Student: The target is a gammaproteobacterial protein annotated as "twin-arginine translocation pathway signal", or possibly one domain of it: MTYKKIPYQTCGQILPRFTASDEAKELLNEELSVEQTIQLLQDNALNNDLVQFLAHALPVREAIWWASLCIQLRNDVWNATQAQCIQTAQQWVQAPAEDLRRKAELLSNRLELNCGPSWLAQAIFWNGSGSIVAPDLPAVLPDPFLYAKAVAGSINHAAALPNWEGSEEYYSQSVNYALDIAAGGNGGKG

The starting design is a 65-residue minibinder: MLTEEELSKIVLEELLEKLGEFLEVAKKHRDKASEKDEKRRKFWERLIQILDEIIELYAKQVRKI

Predicted starting complex, target first:
Amino acid sequence: MTYKKIPYQTCGQILPRFTASDEAKELLNEELSVEQTIQLLQDNALNNDLVQFLAHALPVREAIWWASLCIQLRNDVWNATQAQCIQTAQQWVQAPAEDLRRKAELLSNRLELNCGPSWLAQAIFWNGSGSIVAPDLPAVLPDPFLYAKAVAGSINHAAALPNWEGSEEYYSQSVNYALDIAAGGNGGKG
Amino acid sequence: MLTEEELSKIVLEELLEKLGEFLEVAKKHRDKASEKDEKRRKFWERLIQILDEIIELYAKQVRKI
Repeated sequence: MTYKKIPYQTCGQILPRFTASDEAKELLNEELSVEQTIQLLQDNALNNDLVQFLAHALPVREAIWWASLCIQLRNDVWNATQAQCIQTAQQWVQAPAEDLRRKAELLSNRLELNCGPSWLAQAIFWNGSGSIVAPDLPAVLPDPFLYAKAVAGSINHAAALPNWEGSEEYYSQSVNYALDIAAGGNGGKG
Repeated sequence: MLTEEELSKIVLEELLEKLGEFLEVAKKHRDKASEKDEKRRKFWERLIQILDEIIELYAKQVRKI
């Protein structure tokens, strides 16, 4: 099966972008296909590594959309500001705009990176379309994969809520969303 | 009067300090996990690793300015 939204063919094109666990490093080699890599990580329940792999494999709009769906799996715990992060992400994905990116910066600062929604907002700010310094200064663009690290952080951080209950199902559903998106869907299974 | 380059460094260093503060919070959570909470300790260790990678990349950008 081909994941048409993942613009890479092999594990070696993605794996160097993040630090995999020792367990994942023992299982994986650079010549594995993307499909084989995902299957091995799933089969070995290496959920953190799989989330990091998928976050670095997906293009930025798809990765941020994916993270927003994952964060919604925990909707019963989010306050109004945290919910605004989710809404801003889904608005930004539908119609990317600088005012939404800077709104995300403010939301993330307010939430202090202490929750999944804050990290989701940080990913929007780091999406690559604009400067990470004040608008009246010469532009400084983020490293190309900062967004992916924030996406992975948001999804992994939310797994611990509430009090780790349902984290296994949370990861299973999160991965299913990513695979549907990777195949060209919107995260629904139909 | 600070130059634009100096102002850019100040803004980036403020974010780097914030990232460092969140790294310390994550380490406190890791250290509070008991041996019987291996799942929780490993979670925080992996989040710390994500933060370390972000900090490393970000600091590299600051040095280029």

Where do they meet?

Tutor: The binder's first helix lies against target loops carrying L113, I132, V133 and L137. Its second helix crosses the target's helical residues W119, W126, L146, K149 and H157, and reaches loops at T19 and W164. All structures and binding effects here are predictions from computer-built interfaces, not measurements.

Student: Each trial changes one binder residue in the current lead, initially the starting design. What does L7F do?

Tutor: L7, in the first helix, rests on the target's L137. Predicted binding is weaker with phenylalanine. The ring may be too bulky, but its placement is too uncertain to say what it touches.

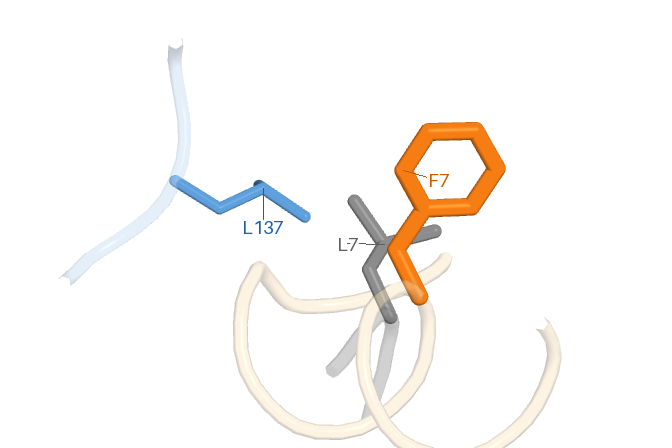
L7F beside the target's L137, with the old side chain gray, the new one orange and target residues blue. These views use one predicted model apiece and draw its polar contacts as dashes; only those that persist from model to model count as bonds in the text.

Student: What about W44Y, in the second helix?

Tutor: W44 only grazes the target's H157 and W164. The modelled interface improves, so W44Y enters the current lead. Y44 makes no consistent target contact, but the binder's K39 now meets W164 and its I50 meets W119, while its F43 leaves N156. The smaller ring may let neighbouring side chains settle better.

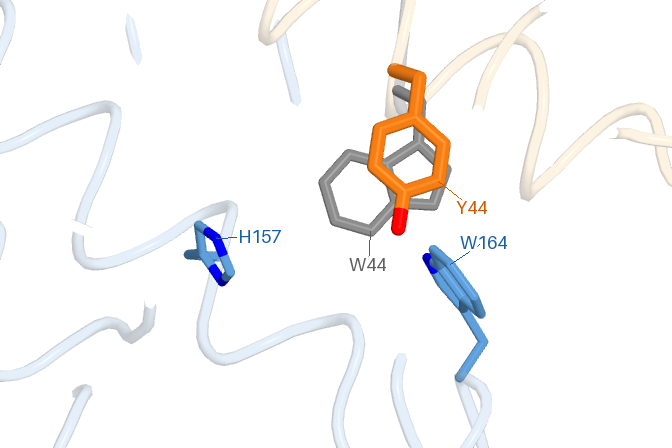
W44Y with the target's H157 and W164.

Student: And L19I, in the first helix?

Tutor: L19 brushes the target's L113. Predicted affinity is much lower with isoleucine. I19 skims W126 instead, and the binder's I50 loses W119. Isoleucine branches close to the backbone, so it may disturb how the helices sit together.

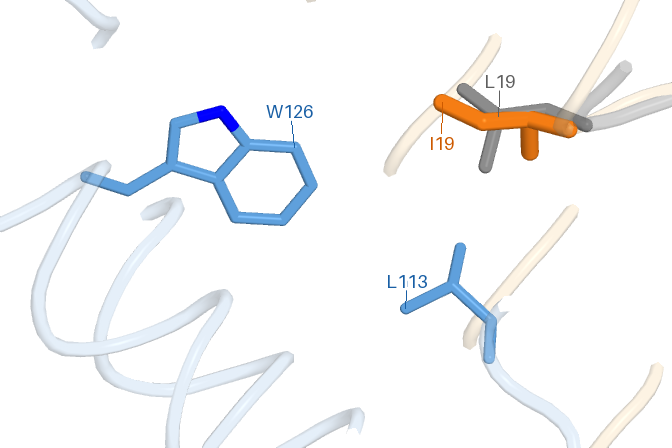
L19I with the target's L113 and W126.

Student: How does L7I fare?

Tutor: It replaces the leucine lying on the target's L137, and the modelled interface deteriorates sharply. I7 scarcely reaches L137. Farther off, the binder's L47 and I50 lose the target's W119, and its Y58 loses a hydrogen bond to W126. Together with L7F, this suggests that leucine's shape matters beyond its hydrophobicity.

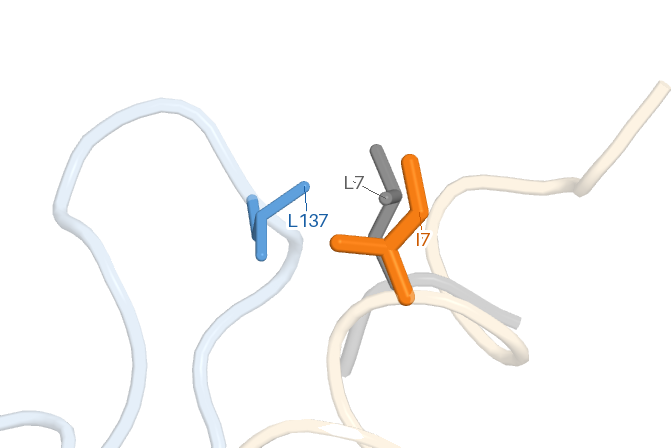
L7I beside the target's L137.

Student: What happens with I50L?

Tutor: I50, in the second helix, contacts the target's Q52, W119, K149 and A152. Leucine makes predicted binding much stronger and is carried forward. L50 keeps only W119 and K149, and the binder's L47 loses W119. With contacts lost, the gain may come from a more comfortable fit and leucine's greater preference for helices.

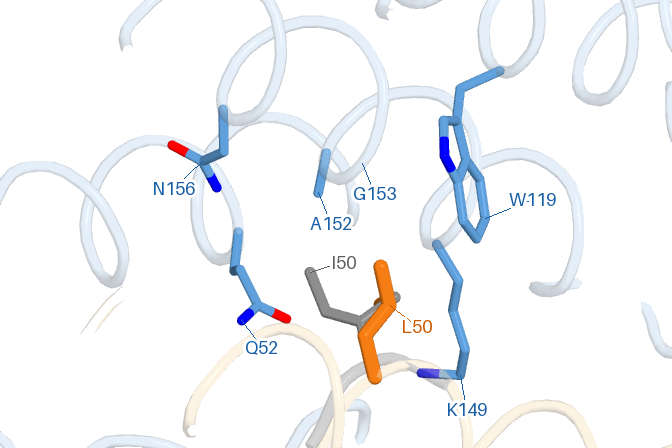
I50L among the target's Q52, W119, K149 and A152.

Student: Does K18R make a difference?

Tutor: K18, in the first helix, has no lasting contact with the target. Predicted affinity is about the same, so lysine stays. R18 does lie against the target's N109, hydrogen bonding to its side chain and backbone, but such bonds may do little more than replace bonds to water.

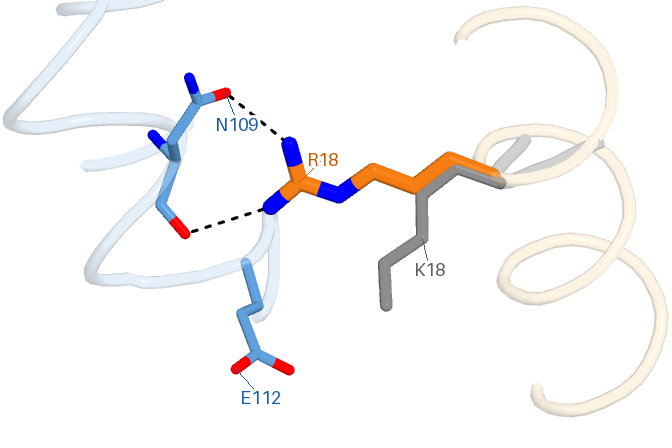
K18R with the target's N109 and E112.

Student: What about E53M?

Tutor: E53, in the second helix, sits against the target's F18, T19 and K149. It hydrogen bonds to T19's side chain and backbone and forms a salt bridge with K149. With methionine, predicted binding is far weaker. M53 touches the same residues but makes none of those bonds, which probably explains the loss. The binder's F22 also leaves E112, and its L50 leaves W119.

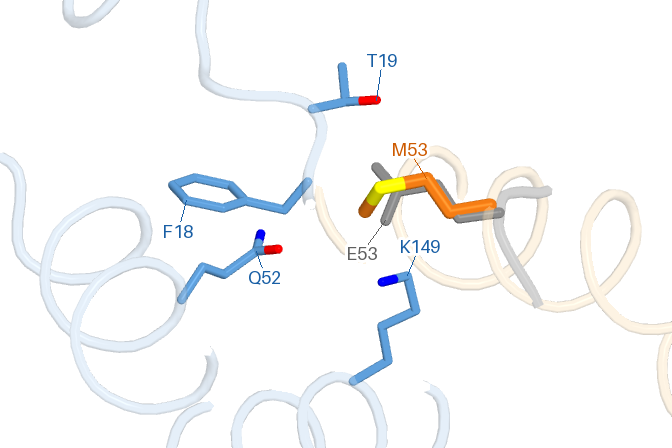
E53M with the target's F18, T19 and K149.

Student: And E53D, starting from that same glutamate bonded to T19 and K149?

Tutor: The modelled interface holds level, and E53 remains. D53 keeps the hydrogen bonds to the target's T19 and still touches K149, though without the salt bridge. The binder's Q49 and Q61 pick up contacts, which may compensate. Compared with methionine, this suggests that bonding to T19 matters more than the salt bridge.

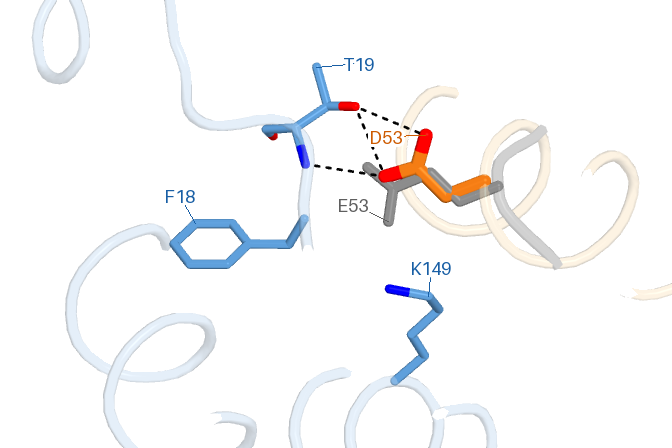
E53D with the target's F18, T19 and K149.

Student: What does R40H do?

Tutor: R40, in the second helix, leans on the target's W164. Predicted affinity hardly moves, and the change is not kept. H40 also lies against W164 and adds a hydrogen bond to it, while the binder's E4 loses L137. Either flat, polar group seems acceptable beside that ring.

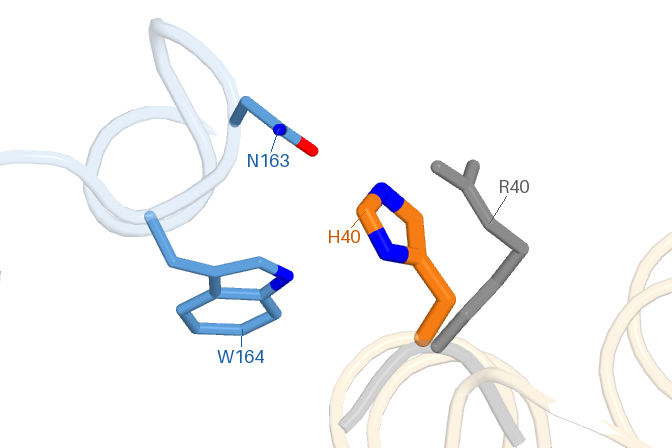
R40H with the target's N163 and W164.

Student: And nearby, F43M?

Tutor: F43 lies against the target's H157 and W164. The modelled interface deteriorates greatly. M43 keeps only W164, which the binder's R40 no longer touches. A broad, rigid ring probably spans these aromatic residues better than a flexible chain can.

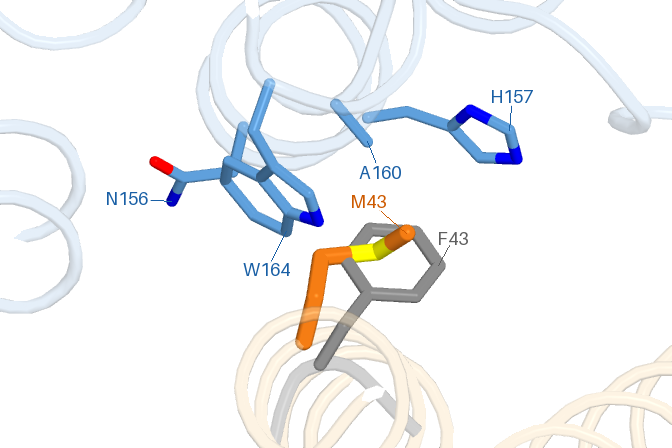
F43M with the target's N156, H157, A160 and W164.

Student: How about L19S?

Tutor: Again the starting point is a leucine in light contact with the target's L113. Predicted binding is weaker, though the drop is smaller than with isoleucine. S19 makes no regular target contact, and the binder's E4 loses L137 while its L12 gains V140. Leucine may support the binder's own fold, although the contacts don't explain why isoleucine costs more.

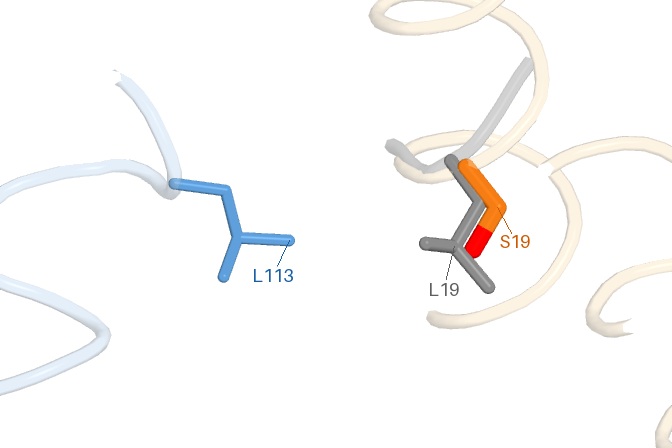
L19S beside the target's L113.

Student: What comes of Y58L?

Tutor: Y58, late in the second helix, hydrogen bonds to the target's W126 and contacts W126, I132 and L146. Predicted affinity is higher with leucine, which joins the current lead. L58 touches only L146, but the binder's Q61 gains contact with P142 and a hydrogen bond to the backbone of D143. A smaller side chain may let this end of the helix settle against that loop.

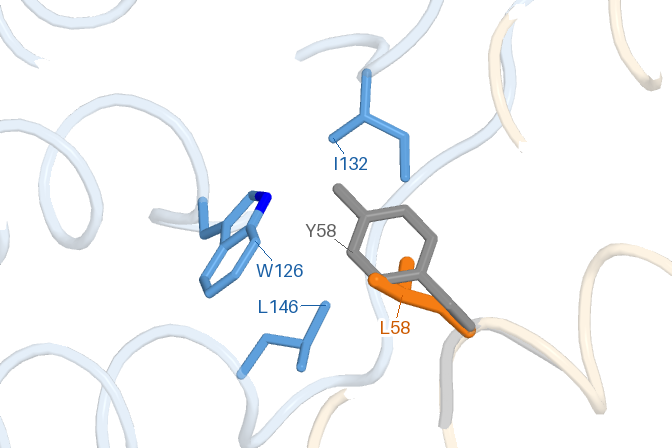
Y58L with the target's W126, I132 and L146.

Student: And S8I, in the first helix?

Tutor: S8 just skims the target's V133, L137 and P138. Predicted binding is essentially unchanged, so serine stays. I8 nestles against L137, P138 and V140, but the binder's E4 loses L137 and its Q61 loses P142. The gains and losses may cancel.

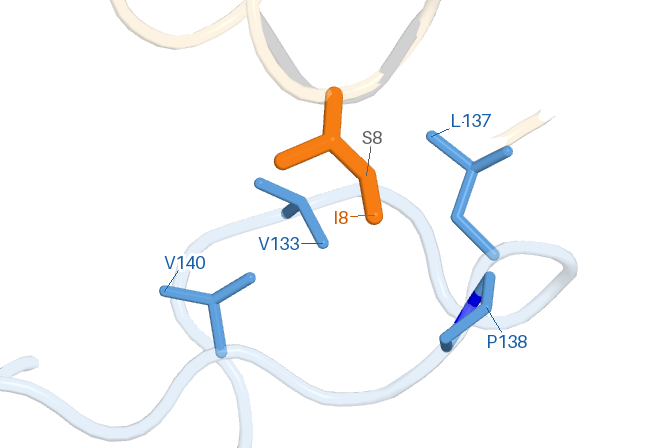
S8I with the target's V133, L137, P138 and V140.

Student: What does K18R do now that the current lead carries Y58L?

Tutor: Here K18 grazes the target's N109. The modelled interface is again about as good as before, and lysine is retained. R18 only brushes N109 and E112, without its earlier hydrogen bonds, suggesting that those were loosely held.

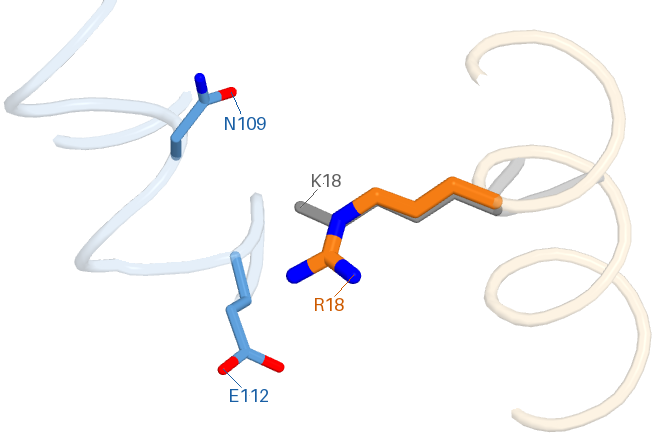
K18R near the target's N109 and E112.

Student: And R40H in this background?

Tutor: R40 now hydrogen bonds to the target's N163 as well as resting on W164. Predicted affinity stays level, so arginine remains. H40 loses the bond and keeps only faint contact with W164, so these interactions probably contribute little.

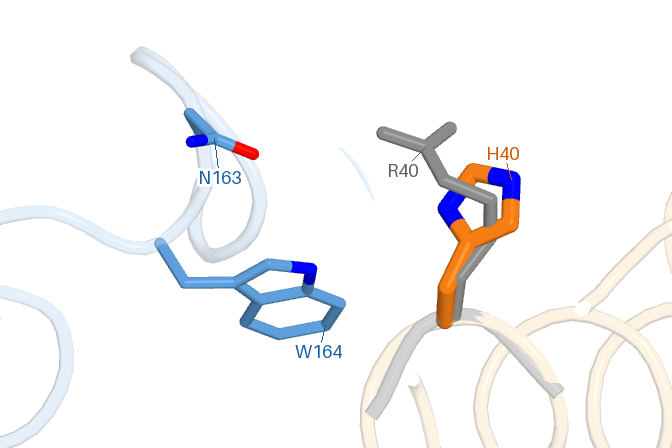
R40H near the target's N163 and W164.

Student: What about L51I?

Tutor: L51, in the second helix, rests on the target's W119. There is no appreciable shift in predicted binding, and the change is left out. I51 touches W119 too, so this spot apparently accepts either shape.

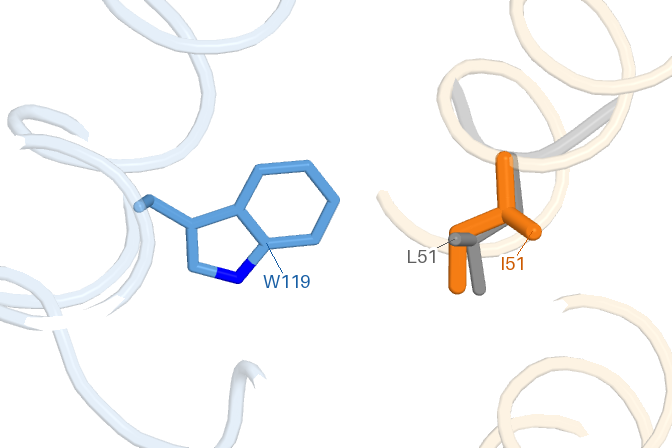
L51I beside the target's W119.

Student: And next door, L50Y?

Tutor: L50 sits against the target's W119 and K149. Tyrosine brings much lower predicted affinity. Y50 loses both and lies against G153 instead. The ring probably cannot fit the space that both leucine and isoleucine can occupy.

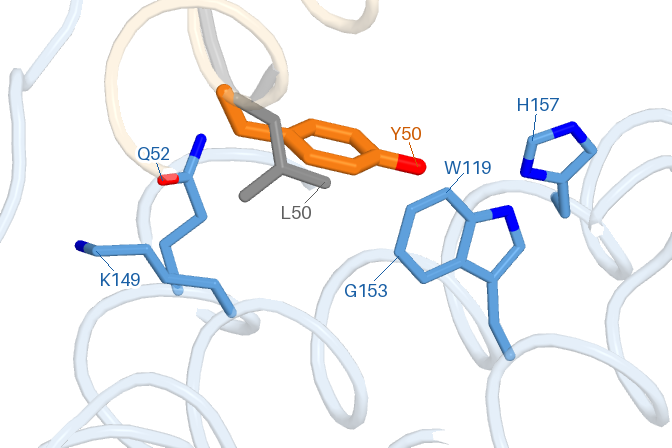
L50Y with the target's W119, K149 and G153.

Student: How does L12M turn out?

Tutor: L12, in the first helix, contacts the target's I132 and V133. The modelled interface neither improves nor deteriorates noticeably, so leucine stays. M12 keeps both contacts and reaches V140, but the extra reach appears to add little.

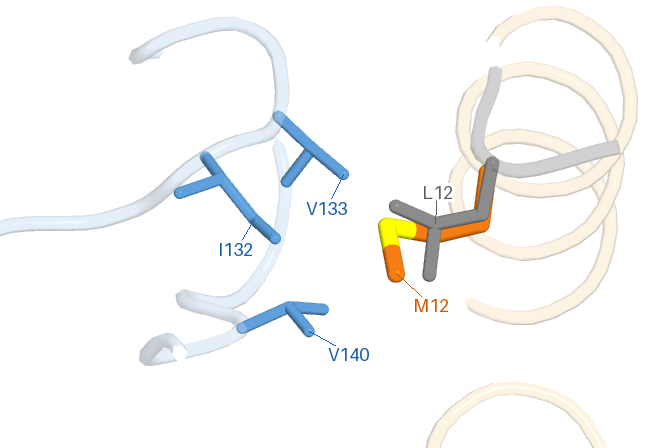
L12M with the target's I132, V133 and V140.

Student: Which design is best overall?

Tutor: The one carrying W44Y/I50L/Y58L, with much stronger predicted binding than the start and a confidently modelled interface: MLTEEELSKIVLEELLEKLGEFLEVAKKHRDKASEKDEKRRKFYERLIQLLDEIIELLAKQVRKI

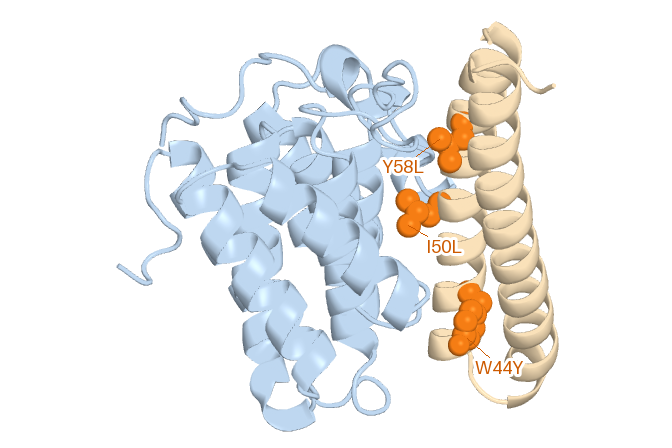
The final complex, with the target pale blue, the binder pale orange and the side chains that differ from the start as orange spheres.

Student: So what does this target want from a binder?

Tutor: In the binder's second helix, the predictions favor leucine at 50 against the target's W119 and K149, and phenylalanine at 43 across H157 and W164. They favor an acidic residue at 53 that hydrogen bonds to T19, and leucine or isoleucine at 51 on W119. Leucine is preferred to tyrosine at 58, and tyrosine to tryptophan at 44. The binder's R46, I54, L57 and Q61 also line the interface, but no trial tests them.

In the first helix, the predictions favor leucine at 7, against the target's L137, and at 19, despite its slight target contact. Position 12 accepts leucine or methionine, and the changes tried at 8, 18 and 40 make little difference.

They weigh against rings at 7 or 50, isoleucine at 7 or 19, serine at 19, and methionine at 43 or 53. Overall, they favor side chains that fit well over those that merely touch more of the target.